# Fitting a minibinder to a DUF2218 protein

A site that mixes arginines and histidines with nonpolar side chains poses a chemical problem. Covering nonpolar surface is favorable, but charged and polar groups that lose their water need new partners at the right distance and angle. Here an 81-residue helical minibinder faces such a site on a DUF2218 domain-containing protein from Actinomycetes.

Target sequence, possibly one domain of the protein: MTVLTSRADVPTEAPARYAKQLLSHLGRRTTWTTDGDTSSAEIAGGTGRVAVGDGVLTLVAEASDAETLGRVQHVLGSHLERFGQRSELTVTWTGDVAPGPTPPARGEHRRPAEHG

Starting binder: QLLSKKLRYRIYNQIILLVRKALKKEGKPYSYETIRSAFYRYVNPGRSGFSEEELKVAQDIEDEMYMNPASAAELLKKAKQ

Co-folded model of the target and the binder:
Amino acid sequence: MTVLTSRADVPTEAPARYAKQLLSHLGRRTTWTTDGDTSSAEIAGGTGRVAVGDGVLTLVAEASDAETLGRVQHVLGSHLERFGQRSELTVTWTGDVAPGPTPPARGEHRRPAEHG
Amino acid sequence: QLLSKKLRYRIYNQIILLVRKALKKEGKPYSYETIRSAFYRYVNPGRSGFSEEELKVAQDIEDEMYMNPASAAELLKKAKQ
């Protein structure tokens, strides 16, 4: 059995606060199990982990296939970046699979001419 | 590389359509383009074009589409009816 793993260490002055925001928001669709400074939950059939450190929030994504891993990465990363937008938090994934780019700004969603 | 570019763009477009349908049911019959523009700002750091209430609708749909692929397929099937 192959488990794909990816990690992002996000420097921040408020790791516990962002962890609480992530757990609270995502807890509406999954159940977090907390052991010390690390919380884990099932996400899209994979596992997401959030670890509170000194001046850093660590995100971990684990899955048995690449699509599931990417869904976990997106769920954790996009919510943290949105919560931390005023602090310009950026989530950079390392490990088995590099994170995909953010959704395209305008190119892939250029609509047909709209005159109607 | 984890999610193919094609798959991510499809999910993004599907999210916009579902948000539009949900807000229409709440008496907010925004055009596709209005939703797309507001959602584009939502997914980029900065500010969202959604009201607080509309943002919750968009977040719930995004979360469902990414966190529960089977449920997402059912939502899309019902949206075509």

Structures and effects alike come from computation, with nothing measured by experiment. Each trial makes one or more swaps in the incumbent, the best binder so far, and is compared with it.

## The binder's opening loop and helix surfaces

Trial 1. What does E26->Y do in binder helix 1, where the glutamate has no lasting contact with the target?

Result: The modelled interaction gets much weaker, and the variant cannot be placed reliably on the target. The contacts do not explain this loss.

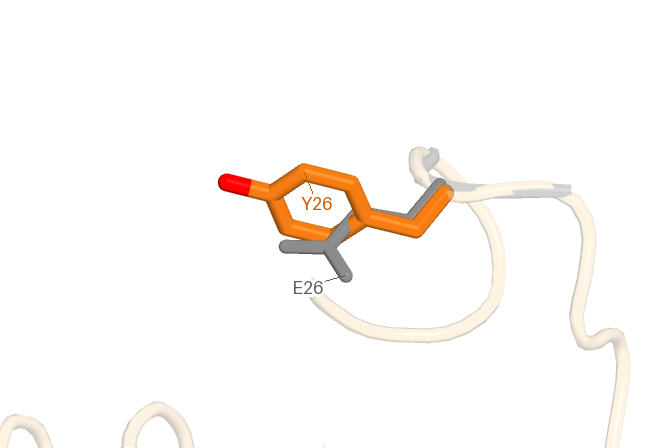
E26->Y overlaid on the earlier pose, with the old side chain gray and the new one orange; target residues, blue elsewhere, are too distant to appear. Here and below, any dashes link polar atoms that lie close in one sampled model; the description keeps to bonds found in a majority of the models.

Trial 2. How does L2->A/L7->Q fare? Binder L2, in the opening loop, has no regular partner, while L7 in helix 1 rests against target E67.

Result: Predicted affinity decreases sharply, and no dependable pose emerges. Both swaps remove nonpolar surface, which may matter, but their effects cannot be separated here.

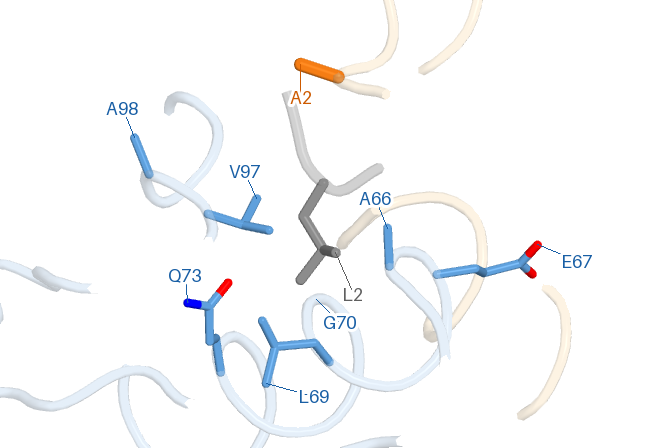
L2->A overlaid on the earlier pose, near target A66, E67, G70 and Q73.

Trial 3. What follows from L2->A/K56->E, which shortens the loop leucine and reverses a charge in binder helix 3? Neither original residue touches the target consistently.

Result: The variant is far less likely to bind, by the model. Its placement is uncertain, and no direct contact accounts for the decline.

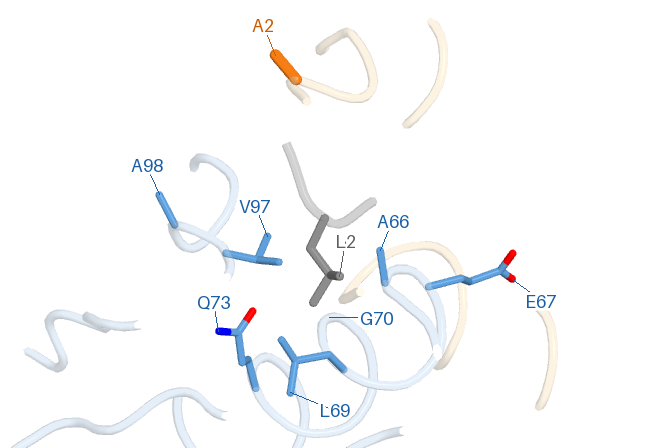
L2->A overlaid on the earlier pose, with target residues including L69, Q73, V97 and A98.

Trial 4. What happens with L2->A/E26->Y, again at binder positions without a steady target partner?

Result: The modelled interaction gets much weaker, with no trustworthy pose, so the starting design remains the incumbent. E26->Y is damaging by itself, which leaves the contribution of L2->A unknown.

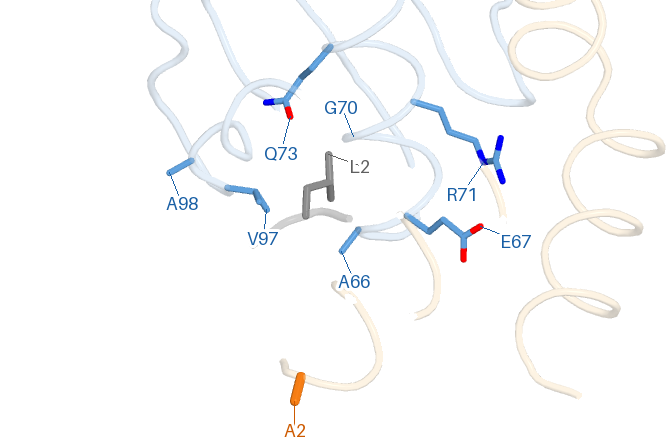
L2->A overlaid on the earlier pose, beside target E67, G70, R71 and Q73.

## Around target R71, E67 and the C-terminal tail

Trial 5. What does F39->Y/M65->V change? Binder F39 in helix 2 makes no sustained target contact, and M65 in helix 3 forms a backbone hydrogen bond with target R71.

Result: Predicted affinity increases, and both swaps enter the incumbent. Binder Y39 still has no steady partner, and V65 keeps the backbone bond, which needs no particular side chain. As the pose shifts, binder R8 and Y42 stop packing against target G100 and R82, respectively, and binder E62 loses its hydrogen bond to target H74. These losses do not explain the gain, and neither swap can be credited alone.

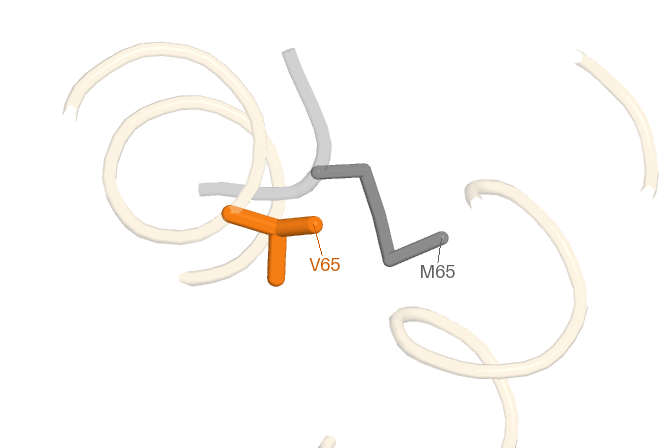
M65->V, with no target residue near enough to draw.

Trial 6. Binder Y9 in helix 1 just grazes R110 and P112 in the target's tail. What is the effect of Y9->I?

Result: The modelled interaction gets weaker. Binder I9 finds no lasting partner, and in the shifted pose binder L2 leaves target Q73, which it touches in the incumbent. Binder Y42 and E62 recover their lost contacts, but that is not enough. The aromatic ring may help position helix 1 despite its light touch.

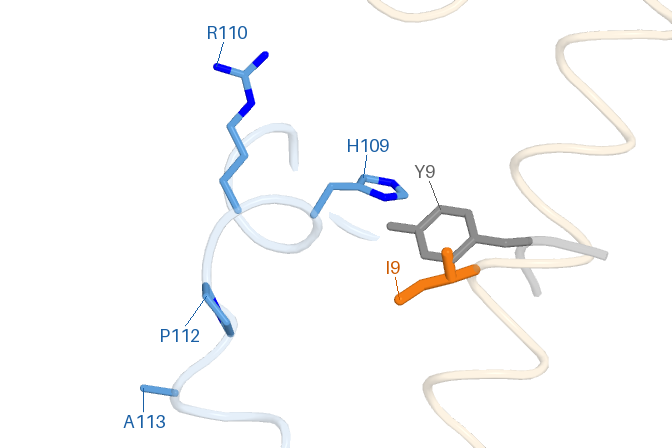
Y9->I beside target H109, R110, P112 and A113.

Trial 7. How does L7->N affect the spot where the binder's leucine lies against target E67?

Result: By the model, this variant is less likely to bind. Binder N7 does not hold the contact, and the pose shifts, separating binder P69 from target A44 while the contacts of binder Y42 and E62 return again. Asparagine may offer too little aliphatic surface to pack against target E67.

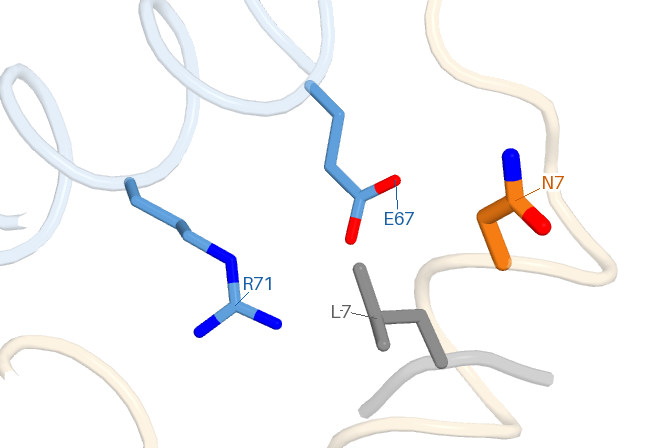
L7->N with target E67 and R71.

## Target R29 and the helices around it

Trial 8. Binder E64 in helix 3 forms a salt bridge with target R29. What comes of E64->Y?

Result: Predicted affinity decreases greatly, and the model finds no reliable arrangement of the pair. Tyrosine can stack with arginine but carries no negative charge, so the missing salt bridge, the added bulk or both may be responsible.

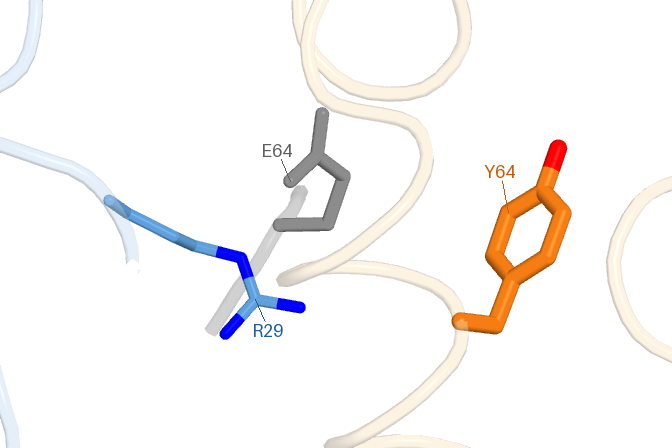
E64->Y overlaid on the earlier pose, next to target R29.

Trial 9. What about L3->Y/E64->Q? Binder L3, in the opening loop, sits against target G70, and binder E64 pairs with target R29.

Result: The modelled interaction gets weaker. Binder Q64 still leans on target R29, without a salt bridge, and binder Y3 meets target P99. The shifted pose brings binder Y66 against target R71 and takes binder L2 off target Q73. Glutamine keeps roughly the shape of glutamate, which suggests that the charge matters, though the loop swap may share the blame.

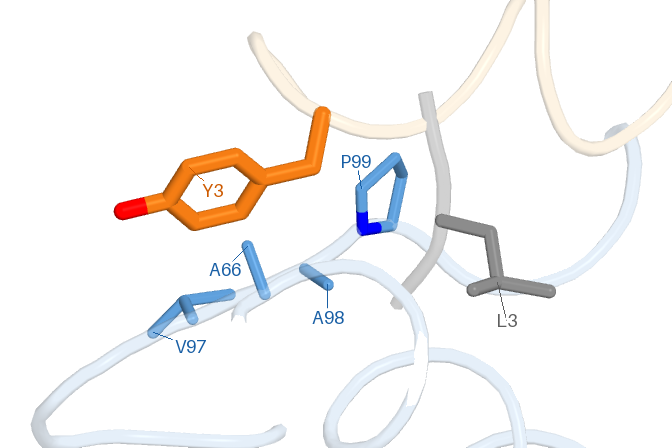
L3->Y, with the old binder overlaid on the new pose, near target A66, V97, A98 and P99.

Trial 10. How does binder helix 1 respond to K5->R/I11->E? Its K5 lies near the similarly charged target R110, and its I11 brushes target R71.

Result: The design is far less likely to bind, by the model. It adopts a different pose, in which binder R5 has no stable contact and binder E11 forms a salt bridge with target R71. A new charge pair evidently need not improve an interface, and either swap could be behind the rearrangement.

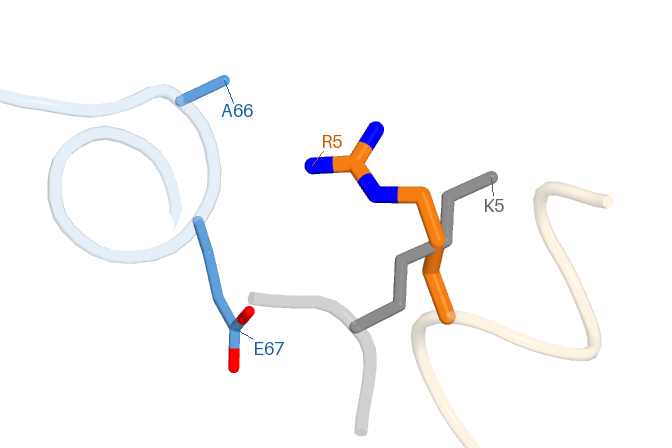
K5->R, with the old binder overlaid on the new pose, near target A66 and E67.

Trial 11. Binder D63 in helix 3 hydrogen-bonds to target H25 and H79 and lies against target R29. What does D63->N do?

Result: Predicted affinity decreases steeply, leaving the pose unresolved. Asparagine is about the same size, but it removes the charge and replaces an accepting oxygen with a donating NH2 group. This cluster of histidines and arginine probably favors a carboxylate.

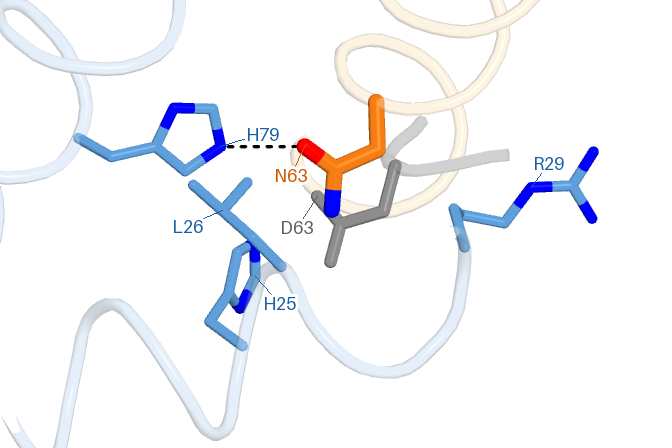
D63->N among target H25, L26, R29 and H79.

Trial 12. What happens with K21->F in binder helix 1, where the lysine has no persistent target contact?

Result: The modelled interaction gets stronger, and the swap joins Y39 and V65 in the incumbent. Binder F21 has no steady partner either, while the pose shifts and binder L2 loses touch with target Q73. An effect on the binder's own helices is possible, but the contacts offer no explanation.

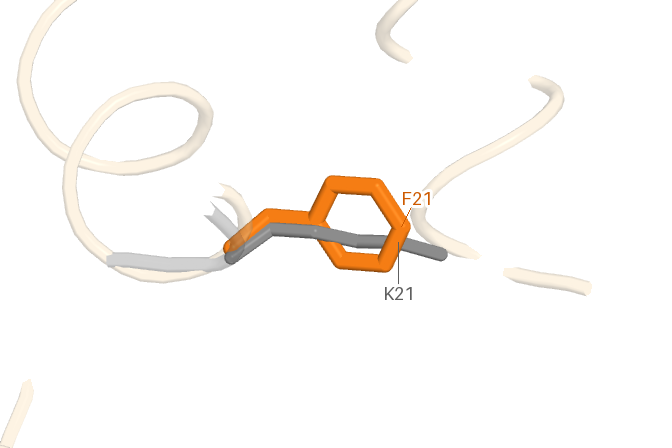
K21->F, with the old binder overlaid on the new pose and no target residue in range.

Trial 13. Binder D60 and E64 both form salt bridges with target R29, and D60 also has a backbone hydrogen bond to it. How does D60->E/E64->W fare?

Result: By the model, binding becomes much less likely, and no convincing pose is found. One swap lengthens an acid and the other replaces an acid with a large ring. The loss fits the earlier trials that remove the charge at binder position 64, but D60->E cannot be judged separately.

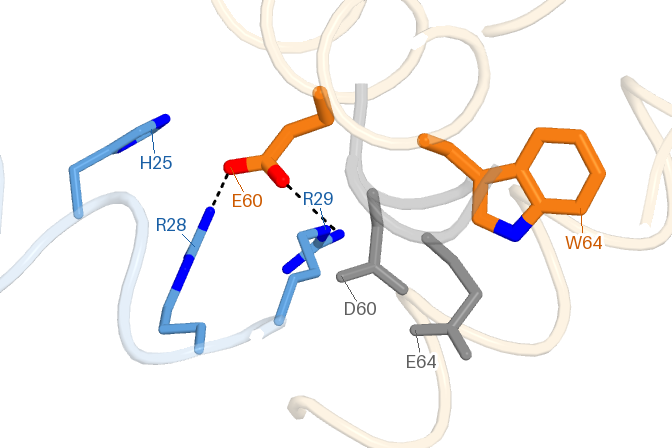
D60->E/E64->W with target H25, R28 and R29.

## The nonpolar pocket and the target's E67 to V75 stretch

Trial 14. Binder M67 in helix 3 nestles among target L26, R29, T30 and V75, and its backbone hydrogen-bonds to that of target A44. What is the effect of M67->Y?

Result: The modelled interaction gets far weaker, and the binder has no well-defined placement. Methionine can bend to fit a pocket, whereas tyrosine's rigid ring and polar hydroxyl probably suit this one poorly.

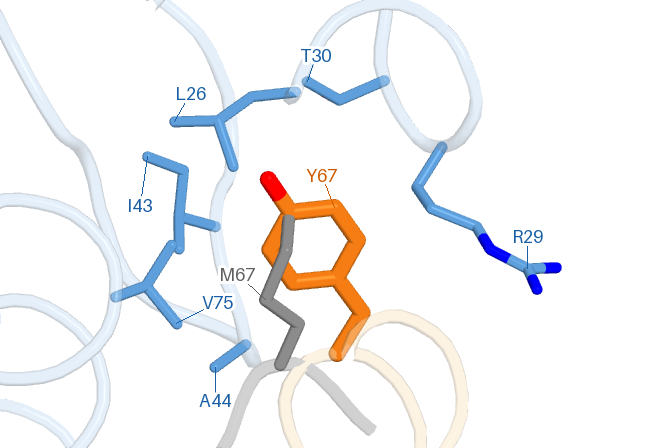
M67->Y amid target L26, R29, T30, I43, A44 and V75.

Trial 15. What does Y66->H do one residue away, where the binder's tyrosine rests on target H74 and makes a backbone hydrogen bond with target R71?

Result: There is a large decrease in predicted affinity, with no secure pose. Histidine is aromatic too, but its smaller, more polar ring may cover target H74 less well.

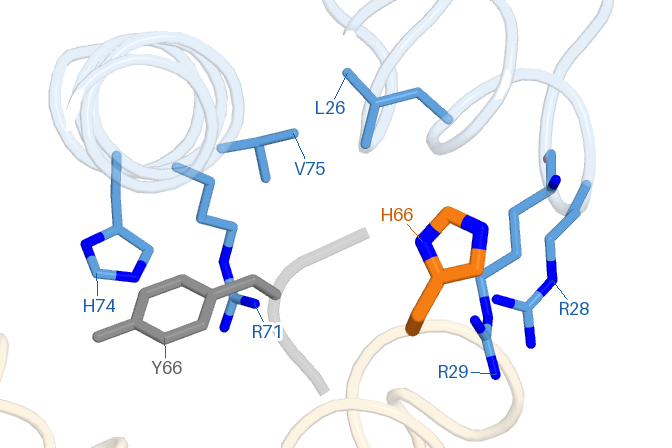
Y66->H overlaid on the earlier pose, with target residues including R29, R71, H74 and V75.

Trial 16. Binder L7 still contacts target E67. What does L7->Q do on its own?

Result: The design is more likely to bind, by the model, and becomes the incumbent. The pose shifts, with binder Q7 still against target E67. Glutamine has one more methylene than asparagine, so it may preserve the packing while offering a polar tip to a charged neighborhood. The same swap appears in trial 2, where the loss may instead reflect L2->A or the different background.

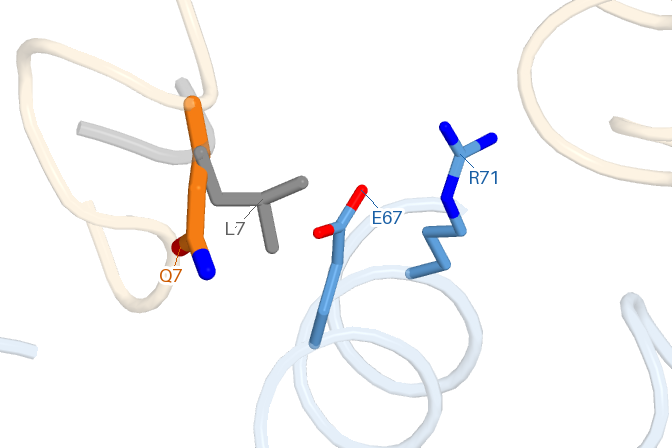
L7->Q beside target E67 and R71.

Trial 17. What follows from Y66->A, given the binder tyrosine's packing against target H74 and its backbone bond with target R71?

Result: The modelled interaction gets much weaker, and the pose becomes uncertain. Alanine retains the backbone groups but has no ring. Together with Y66->H, this suggests that the position depends on tyrosine's broad side chain.

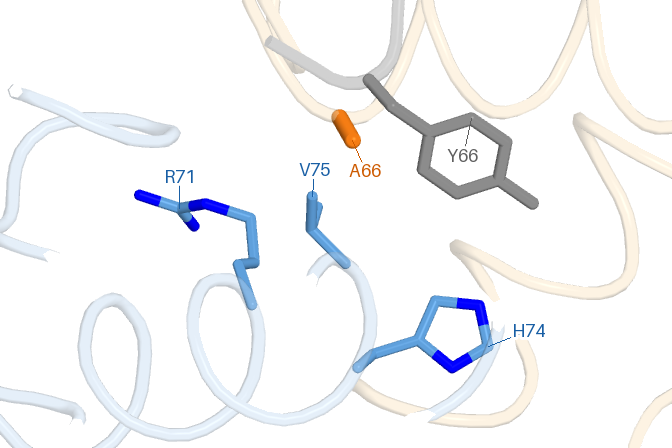
Y66->A with target R71, H74 and V75.

Trial 18. In the incumbent, binder I11 presses against target R71. How does I11->T turn out?

Result: Predicted affinity decreases sharply. Binder T11 holds no steady contact, and the pose shifts. Binder L3 leaves target G70, and binder R10 loses its salt bridge to target E67 while moving away from the like charge of target R71. New packing of binder L2, Y12 and Y42 against target P99, P103 and R82, respectively, does not compensate. Isoleucine probably steadies helix 1 by lying along the arginine, a reading that also fits trial 10.

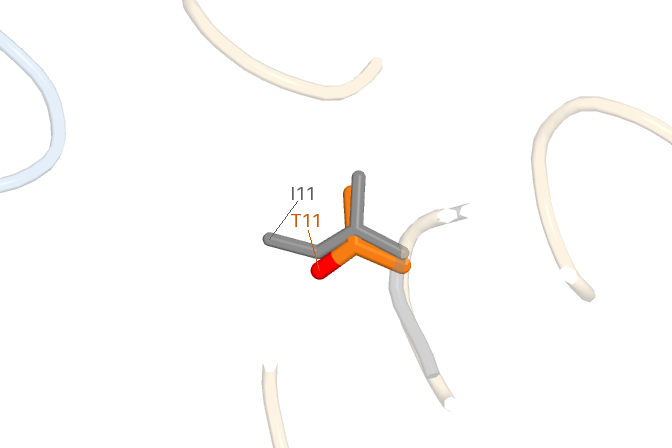
I11->T, with the old binder overlaid on the new pose and no target residue close enough to show.

## The whole interface

The best design is the incumbent from trial 16, carrying L7->Q/K21->F/F39->Y/M65->V. Its modelled interaction is much stronger than that of the starting binder, and its interface is predicted with confidence.

Final binder: QLLSKKQRYRIYNQIILLVRFALKKEGKPYSYETIRSAYYRYVNPGRSGFSEEELKVAQDIEDEVYMNPASAAELLKKAKQ

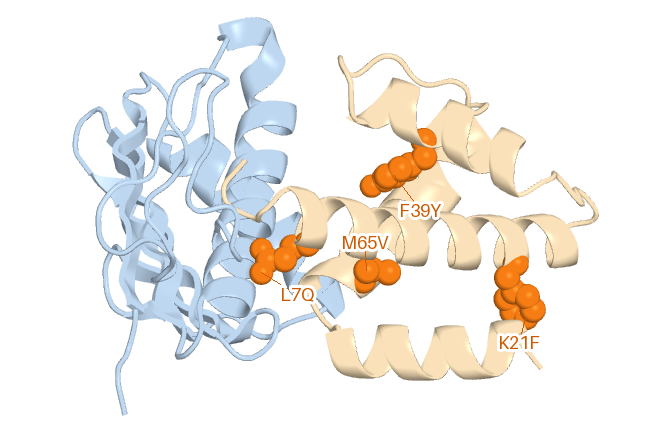
The final complex, with the target pale blue, the binder pale orange and the side chains changed from the start as orange spheres.

The predictions favor a binder whose helix 3 combines acids with closely fitted packing. Binder D60, D63 and E64 surround target R29 with negative charge, and D63 also hydrogen-bonds to target H25 and H79. A flexible methionine at binder position 67 fits among target L26, R29, T30, I43 and V75, while a tyrosine at 66 covers target H74. Backbone hydrogen bonds tie this stretch to target R71 and A44. Binder Y42 and E62 engage target R82, and binder P69 rests on target A44 and R71, though no trial varies these positions.

On binder helix 1, the predictions favor nonpolar isoleucine at 11 against target R71 and, at 7, a side chain such as glutamine that can pack against target E67. Binder F21 and the Y39/V65 pair are worth keeping, although their contacts do not explain their benefit.

By the model, the changes to avoid are neutralizing binder D63 or E64, shrinking Y66, putting tyrosine at 67 and making position 11 polar. Positions with little or no target contact also call for care, since E26->Y and Y9->I each decrease predicted affinity.